# Mutating a nanobody against a Rap1a immunity protein domain

The starting design was a 123-residue nanobody, modelled against a Rap1a immunity protein domain-containing protein from Gammaproteobacteria. It sat on a mostly helical surface, touching it with all three binding loops.

Target: MKYFMLLATLLASFGAQALSKQNTQEFYEQMSKHSLCAAAATYTNNDSASNEITNYMYEKLDFYANGEYLSNTKRGFMVGYSVGMSQAVFGQLYKQQGEPKGIAIKDFAKMAWGKMCTNLEL

Starting nanobody: QVQLVESGGGLAKPGGSLRLSCVATGTIDNVLSMGWYRQAPGKDRELVAEIILGLFTSYADSVKGRFTISRDDAKNAVYLQMSDLKSEDTAVYYCNIELIRKRGSRVYRNSYWGQGTRVTVSS

In silico complex, binder last:
């Protein structure tokens, strides 16, 4: 009985950790396009679009909770992590592809927006 | 300026596999997207799969889990691995590349298309 209860506790703990990591990873992967579009909107001075996109991301958090209650701290972390990562990714894409050709970051952001953001689910 | 050559189309049975290849020649820089579209007889051209900014892959719902897009930057190539083929996948498949161009102070995008490669899925 002791060995079975200890083993079940360990297995449940590993399962909960795996689900929590999967939820965070799934949210980031599914929302990375949305958060990159928010970054592009910011670089084109379109705060209304940026806010609309991040509000959509907050609305979608529960689809990635996988039965877990999401505290306000966790919700803020999941969205903030996605936005921060996408801002960093956008900066790197710009440094690699736009900046060497003398393309302004605003114009680069307009091209990215036109390609991936005009049909974005909101 | 940019020429796209598709290959790998042909006849397949339901449940079969094909791999489409698209090789780009010319001035290939500042790639905004690379992708595959298809057009079945009597239907509009539709997106199948694309890679945006070398980072995001996007798939039509009808092909998710069955098709995989990939690229080889050294060869300026994009591929579409098609698995579990169905009769509704029958179409002409077109390679598309979009580039960001600058002319003076103007920044714009150019879209380039291949001539298409036919895929037929029938029993």
């Amino acid at each position: 009985m002791k060995y079975f209860m200890l083993l079940a506790t360990l297995l449940a703990s590993f399962g909960a950790q795996a689900l929590s990591k999967q939820n965070t990873q799934e949210f980031y992967e599914q929302m990375s396009k949305h958060s990159l579009c928010a970054a592009a909107a910011t670089y084109t001075n379109n705060d209304s679009a940026s806010n609309e996109i991040t509000n959509y991301m907050y609305e979608k958090l529960d689809f990635y909770a996988n039965g877990e209650y999401l505290s306000n701290t966790k919700r803020g972390f999941m969205v903030g992590y996605s936005v921060g990562m996408s801002q960093a990714v956008f900066g790197q894409l710009y440094k690699q592809q736009g900046e060497p050709k003398g393309i302004a970051i605003k114009d680069f952001a307009k091209m990215a927006w036109g390609k991936m953001c005009t049909n974005l689910e909101l | 300026q940019v020429q796209l050559v598709e290959s790998g189309g042909g006849l397949a049975k339901p449940g079969g596999s094909l791999r489409l290849s698209c090789v780009a020649t010319g001035t290939i820089d500042n790639v905004l997207s690379m992708g595959w579209y298809r057009q079945a007889p009597g239907k509009d051209r539709e997106l199948v799969a694309e890679i945006i900014l070398g980072l995001f892959t996007s798939y039509a719902d009808s092909v998710k889990g069955r098709f995989t897009i990939s690229r080889d930057d050294a060869k300026n190539a994009v591929y579409l691995q098609m698995s579990d083929l169905k009769s509704e996948d029958t179409a002409v498949y077109y390679c598309n590349i979009e580039l960001i161009r600058k002319r003076g102070s103007r920044v714009y995008r150019n879209s380039y298309w291949g001539q298409g490669t036919r895929v037929t899925v029938s029993s």

Numbering runs sequentially along each chain, without an antibody scheme. CDR1 reached the target's Lys101, Met111 and Lys115. CDR2 lay against Leu36, Leu93 and Met116, while CDR3 covered Ile103, Phe108 and Met111. All structures and outcomes here are model predictions, untested by experiment.

## Isoleucine in place of Thr57

The first variant put isoleucine in place of Thr57, a CDR2 residue with no steady target contact. The mutation was predicted to be neutral and was not kept. Isoleucine made no steady contact either, so the extra hydrophobic surface probably had nothing to cover.

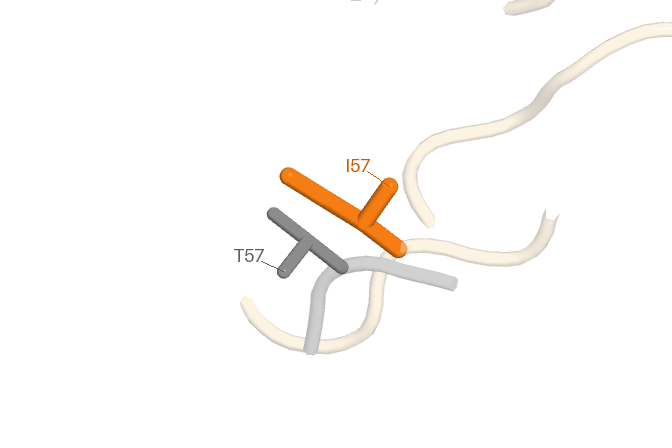
Isoleucine in place of Thr57, with no target residue close enough to draw; close-ups show old side chains in gray, new ones in orange and target residues in blue. Here and below, any dashes link polar atoms that lie close in one sampled model; the text goes by what most predictions agree on, which may be fewer bonds.

## Glycine in place of Asn30

In CDR1, Asn30 rested against the target's Lys101. Glycine here was predicted to be beneficial, and this became the best design so far. Its backbone hydrogen-bonded to the target's Gln97, and the nanobody's Ile100 gained contact with the target's Ile103. Losing the side chain may have let the loop settle closer.

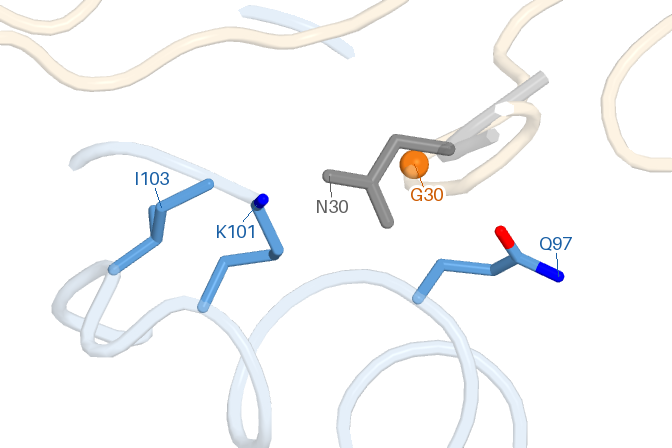
Glycine in place of Asn30, with target residues Gln97, Lys101 and Ile103.

## Arginine in place of Val107

Val107 in CDR3 lay against the target's Ile103, Asp107 and Met111. Arginine in its place was predicted to be very harmful. It formed a salt bridge with Asp107, but lost Ile103 and brought positive charge near the target's Lys110. The new ion pair apparently could not replace a compact hydrophobic fit.

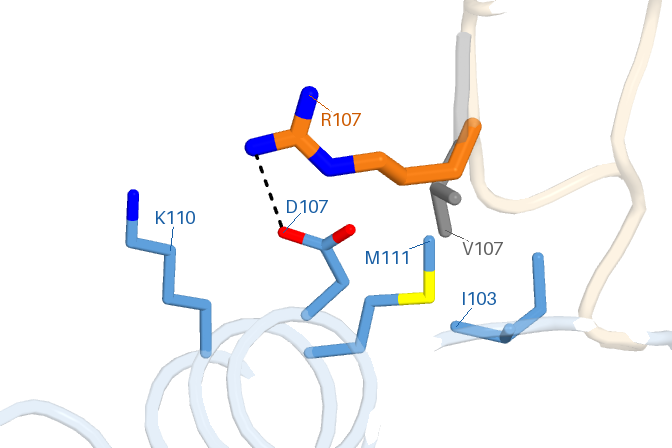
Arginine in place of Val107, with target residues Ile103, Asp107, Lys110 and Met111.

## Leucine in place of Phe56, asparagine in place of Val107

Phe56 in CDR2 covered the target's Ser32, Lys33, Leu36 and Met116, while Val107 touched Ile103, Asp107 and Met111. With leucine and asparagine in their respective places, the prediction was strongly deleterious. Leucine no longer reached Ser32. Asparagine hydrogen-bonded to Asp107 but set a polar group against Ile103 and Met111. Either mutation could have been responsible.

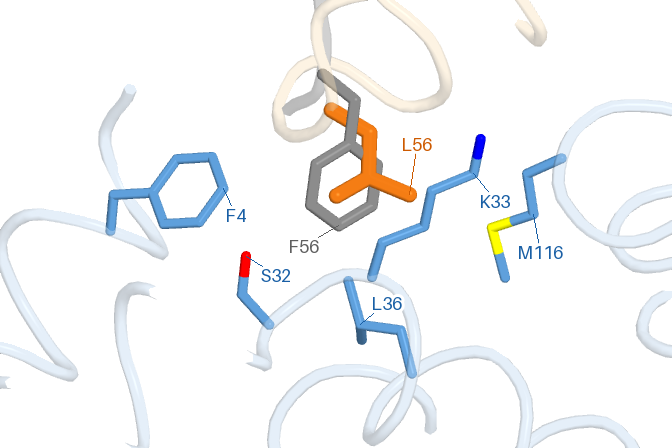
Leucine in place of Phe56, with target residues including Ser32, Lys33, Leu36 and Met116.

## Glutamine in place of Gly30, tyrosine in place of Glu50

Gly30 held the backbone hydrogen bond to the target's Gln97, and Glu50 in CDR2 formed a salt bridge with its Lys115. Substituting glutamine and tyrosine, respectively, was predicted to be severely harmful. The model could not place this variant reliably. Crowding in CDR1 and the loss of an acidic partner for Lys115 are both plausible causes.

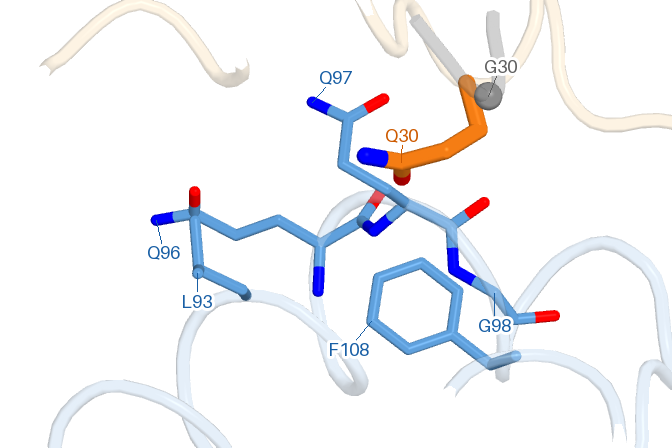
Glutamine in place of Gly30, laid onto the earlier design's pose, with target residues including Leu93, Gln97 and Phe108.

## Phenylalanine in place of Ile52

Ile52 in CDR2 leaned on the target's Lys115. Phenylalanine here was predicted to be highly deleterious. The ring also reached Leu36, Ala112 and Met116, but its neighbours' contacts shifted: the nanobody's Ser33 lost its hydrogen bond to Lys115, Leu53 left Met116, and Phe56 left the target's Lys33. Despite some gains elsewhere, the added bulk seems to have disturbed the fit.

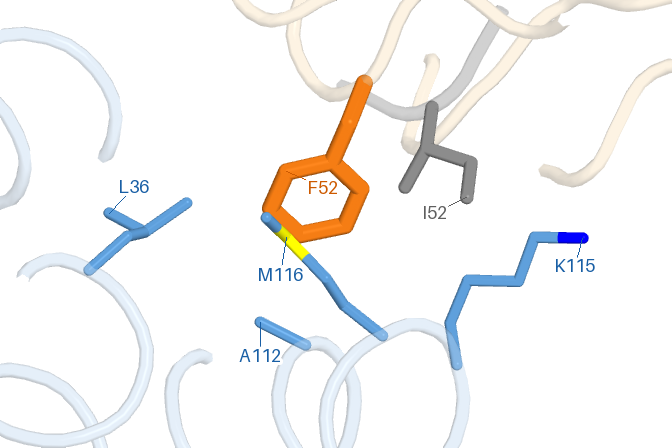
Phenylalanine in place of Ile52, with target residues Leu36, Ala112, Lys115 and Met116.

## Threonine in place of Ser33, leucine in place of Phe56

The nanobody's Ser33, in CDR1, hydrogen-bonded to the target's Lys115, and Phe56 spanned Ser32, Lys33, Leu36 and Met116. Threonine at the first position and leucine at the second were together predicted to be harmful. Threonine touched Lys115 without the hydrogen bond, and leucine again missed Ser32. Both variants carrying Leu56 fared badly, though neither tested it alone.

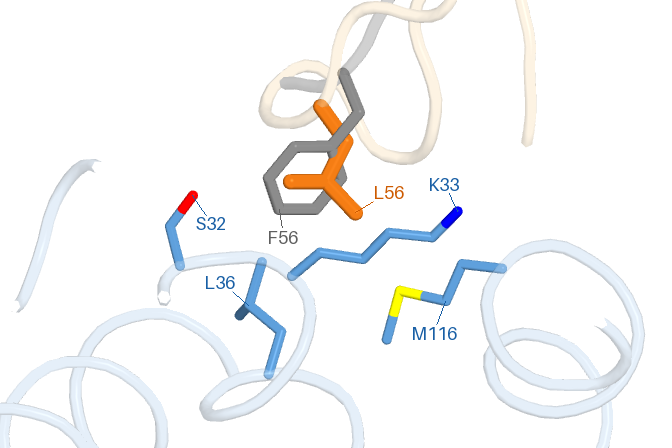
Leucine in place of Phe56, with target residues Ser32, Lys33, Leu36 and Met116.

## Aspartate in place of Ile100

Ile100 in CDR3 nestled among the target's Ile103, Phe108 and Met111. The prediction for aspartate was severely deleterious, and no reliable binding arrangement emerged. Burying a carboxylate among three hydrophobic side chains would strip away its water without supplying a partner, which is the likely explanation.

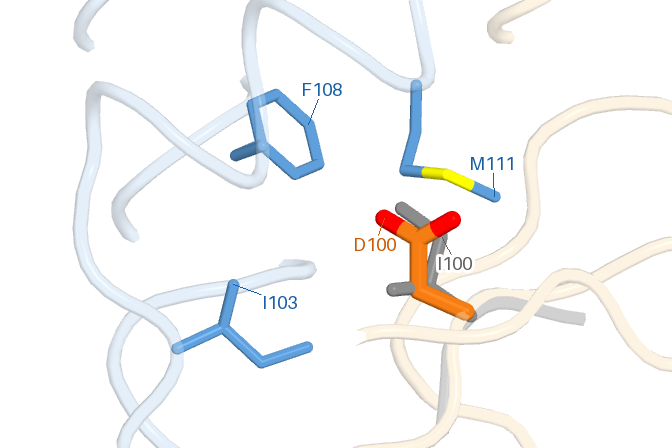
Aspartate in place of Ile100, with target residues Ile103, Phe108 and Met111.

## Tyrosine in place of Leu32

Leu32 in CDR1 touched the target's Met111. Tyrosine in its place was predicted to be very harmful. Yet it hydrogen-bonded to the backbone of Met111 and Ala112, and pressed against both residues and Lys115. These contacts do not explain the result.

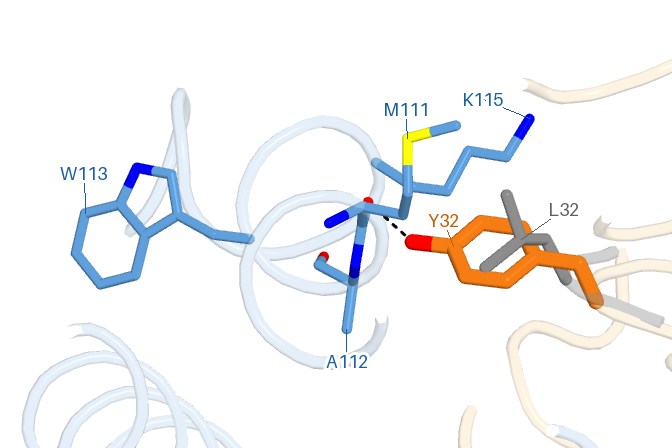
Tyrosine in place of Leu32, with target residues Met111, Ala112, Trp113 and Lys115.

## Glycine in place of Asp29, isoleucine in place of Tyr108

Asp29 in CDR1 formed a salt bridge with the target's Lys101, while Tyr108 in CDR3 only grazed Met111. Glycine and isoleucine in their respective places were predicted to be harmless but brought no gain, and were not kept. The salt bridge disappeared, and isoleucine remained peripheral. That ion pair may contribute little, although the second mutation could have masked a cost.

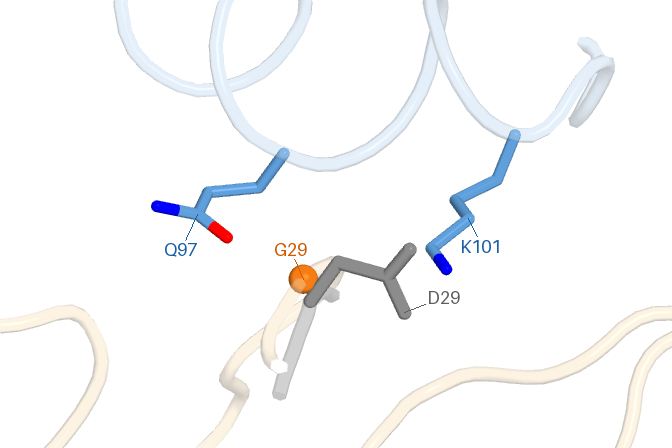
Glycine in place of Asp29, with target residues Gln97 and Lys101.

## Aspartate in place of Glu98, proline in place of Lys102

In CDR3, Glu98 made a salt bridge with the target's Lys115, and Lys102 touched its Gly102 and Ile103, hydrogen-bonding to the glycine's backbone. Aspartate at 98 with proline at 102 was predicted to be deleterious. Aspartate kept the salt bridge. Proline touched the target's Lys101 and Ile103 but lost the hydrogen bond. That loss, a stiffer loop or the shorter acid could each have mattered.

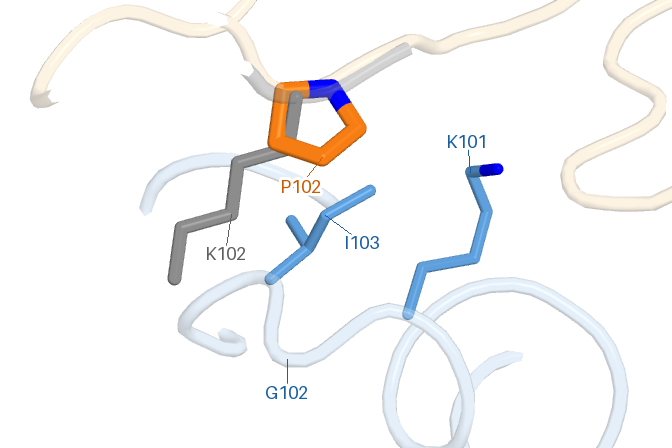
Proline in place of Lys102, with target residues Lys101, Gly102 and Ile103.

## Leucine in place of Ile100, alanine in place of Arg109

Ile100 sat against the target's Ile103, Phe108 and Met111, and Arg109, also in CDR3, touched Met111. Leucine and alanine in their respective places were predicted to be helpful, giving a new best design so far. Leucine kept all three contacts, alanine hardly reached Met111, and the nanobody's Ser33 lost its hydrogen bond to Lys115. Leucine may have fitted better, or removing a positive charge near the target's Lys115 may have helped; the two were not separated.

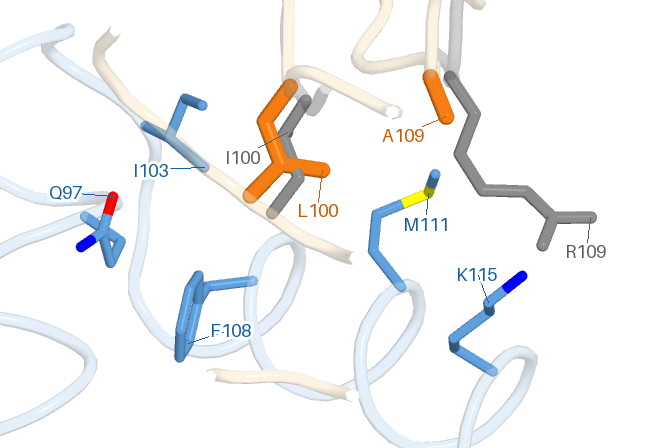
Leucine in place of Ile100 and alanine in place of Arg109, with target residues including Ile103, Phe108, Met111 and Lys115.

## Valine in place of Gly30

Gly30 still hydrogen-bonded through its backbone to the target's Gln97, as did neighbouring Val31. Valine at position 30 was predicted to be harmful. It rested against Gln97, but both backbone bonds vanished. A branched side chain probably hindered the close approach that glycine allowed.

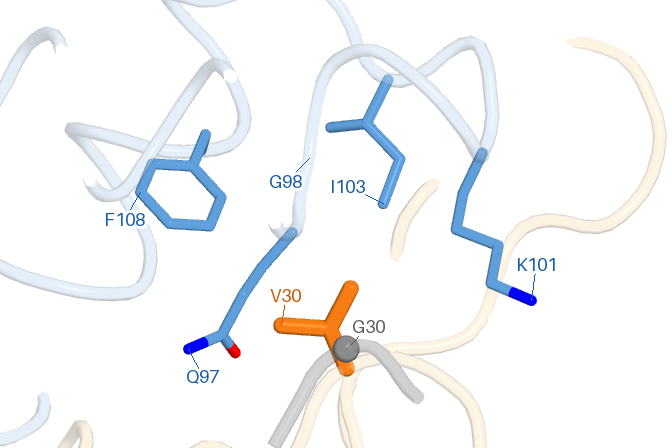
Valine in place of Gly30, with target residues including Gln97, Lys101 and Ile103.

## Glutamine in place of Arg101

Arg101 in CDR3 held its positive charge near the target's Lys101. Glutamine here was predicted to be neutral, leaving the best design so far unchanged. It removed the like-charge pairing and made only marginal contact with the lysine. Any repulsion had probably been weak, perhaps screened by water.

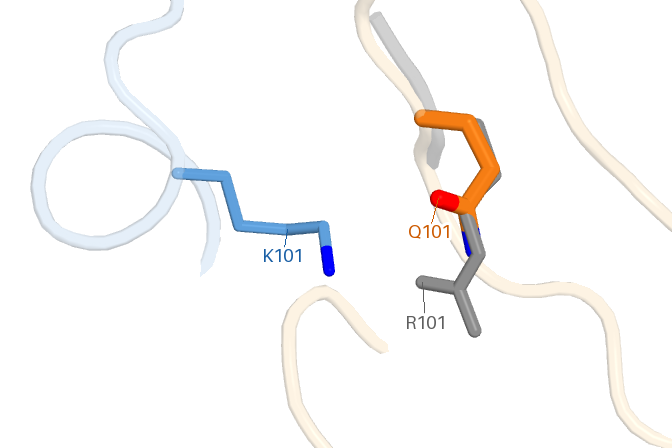
Glutamine in place of Arg101, with the target's Lys101.

## Glutamine in place of Leu53, isoleucine in place of Leu55

Both CDR2 leucines lay on the target's Leu93, and Leu53 also touched Met116. Glutamine at 53 with isoleucine at 55 was predicted to be strongly deleterious. Glutamine lost Met116, isoleucine only brushed the target, and the nanobody's Leu100 lost contact with Ile103. Together, the mutations probably loosened the hydrophobic packing.

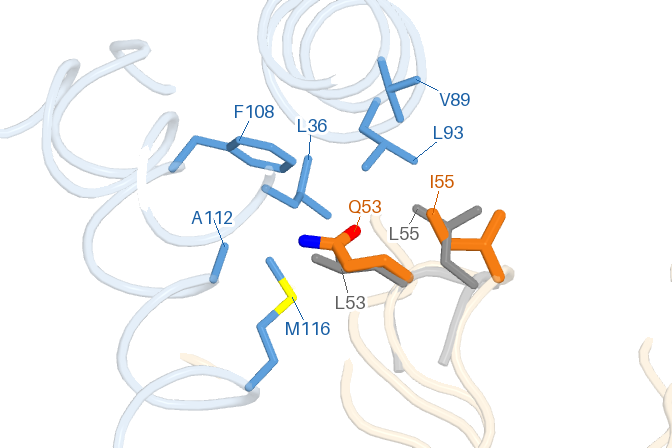
Glutamine in place of Leu53 and isoleucine in place of Leu55, with target residues including Leu36, Val89, Leu93 and Met116.

## Tyrosine in place of Leu32, alongside Leu100 and Ala109

Leu32 now rested on the target's Lys115. In this background, tyrosine was predicted to be neutral and was not kept. It hydrogen-bonded to the backbone of the target's Met111 and touched both Met111 and Lys115. The contacts do not clearly explain why the earlier penalty disappeared, but the effect apparently depended on the nanobody's residues 100 and 109.

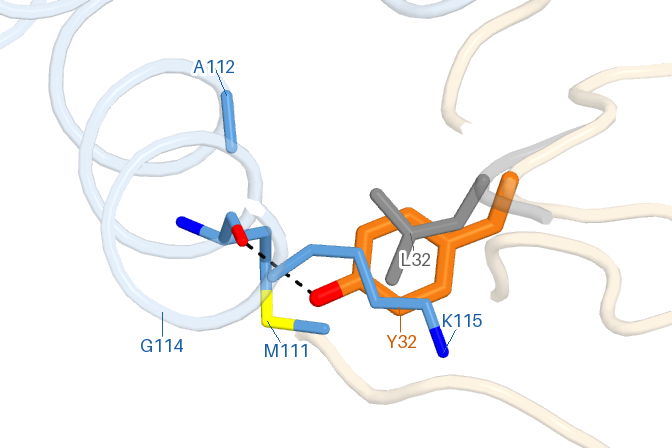
Tyrosine in place of Leu32, with target residues Met111, Ala112, Gly114 and Lys115.

## Glutamate in place of Asp29

Asp29 retained its salt bridge with the target's Lys101. Lengthening it to glutamate was predicted to be harmless, with no gain, and the mutation was not kept. Glutamate only skimmed Gln97 and Lys101. As with the earlier glycine, losing the salt bridge seemed to cost little.

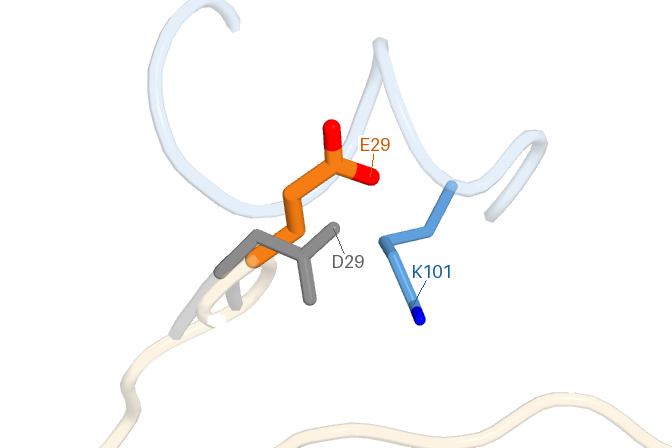
Glutamate in place of Asp29, with the target's Lys101.

## What this target wants from a binder

The best design overall carried glycine in place of Asn30, leucine in place of Ile100 and alanine in place of Arg109. It was predicted to be far better than the start, with moderate confidence in the modelled interface.

Final nanobody: QVQLVESGGGLAKPGGSLRLSCVATGTIDGVLSMGWYRQAPGKDRELVAEIILGLFTSYADSVKGRFTISRDDAKNAVYLQMSDLKSEDTAVYYCNIELLRKRGSRVYANSYWGQGTRVTVSS

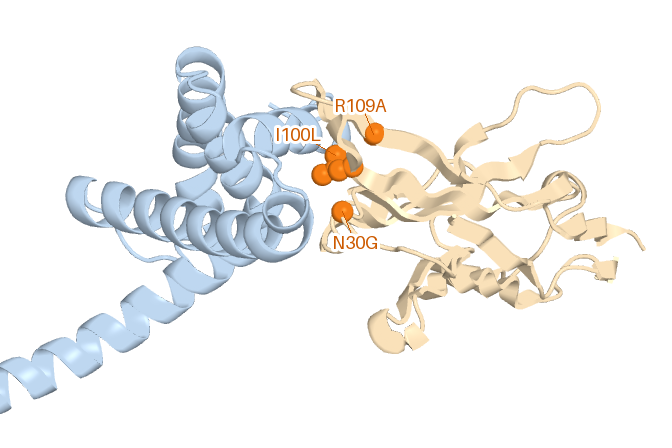
The final complex, with the target in pale blue, the nanobody in pale orange and side chains that differ from the start as orange spheres.

The predictions favor hydrophobic side chains of the right size on two target patches. The nanobody's Leu100 and Val107 covered the patch formed by Ile103, Phe108 and Met111. Its Ile52, Leu53, Leu55 and Phe56 covered the one around Leu36, Leu93 and Met116, although only position 52 was mutated alone.

For polar contacts, the predictions favor glycine at nanobody position 30, where the backbone met the target's Gln97. They also support keeping Glu50 and Glu98 beside the target's Lys115, and Lys102 against the backbone of its Gly102, though this evidence came only from double mutations. Nanobody positions 29, 57, 101 and 108 appeared tolerant of the substitutions tried.

The predictions argue against charge at nanobody positions 100 and 107, an aromatic ring at 52 and a branched side chain at 30. Tyrosine at 32 was neutral at best. Extra contacts alone were a poor guide, and preserving the hydrophobic fit and backbone hydrogen bonds appeared to matter more.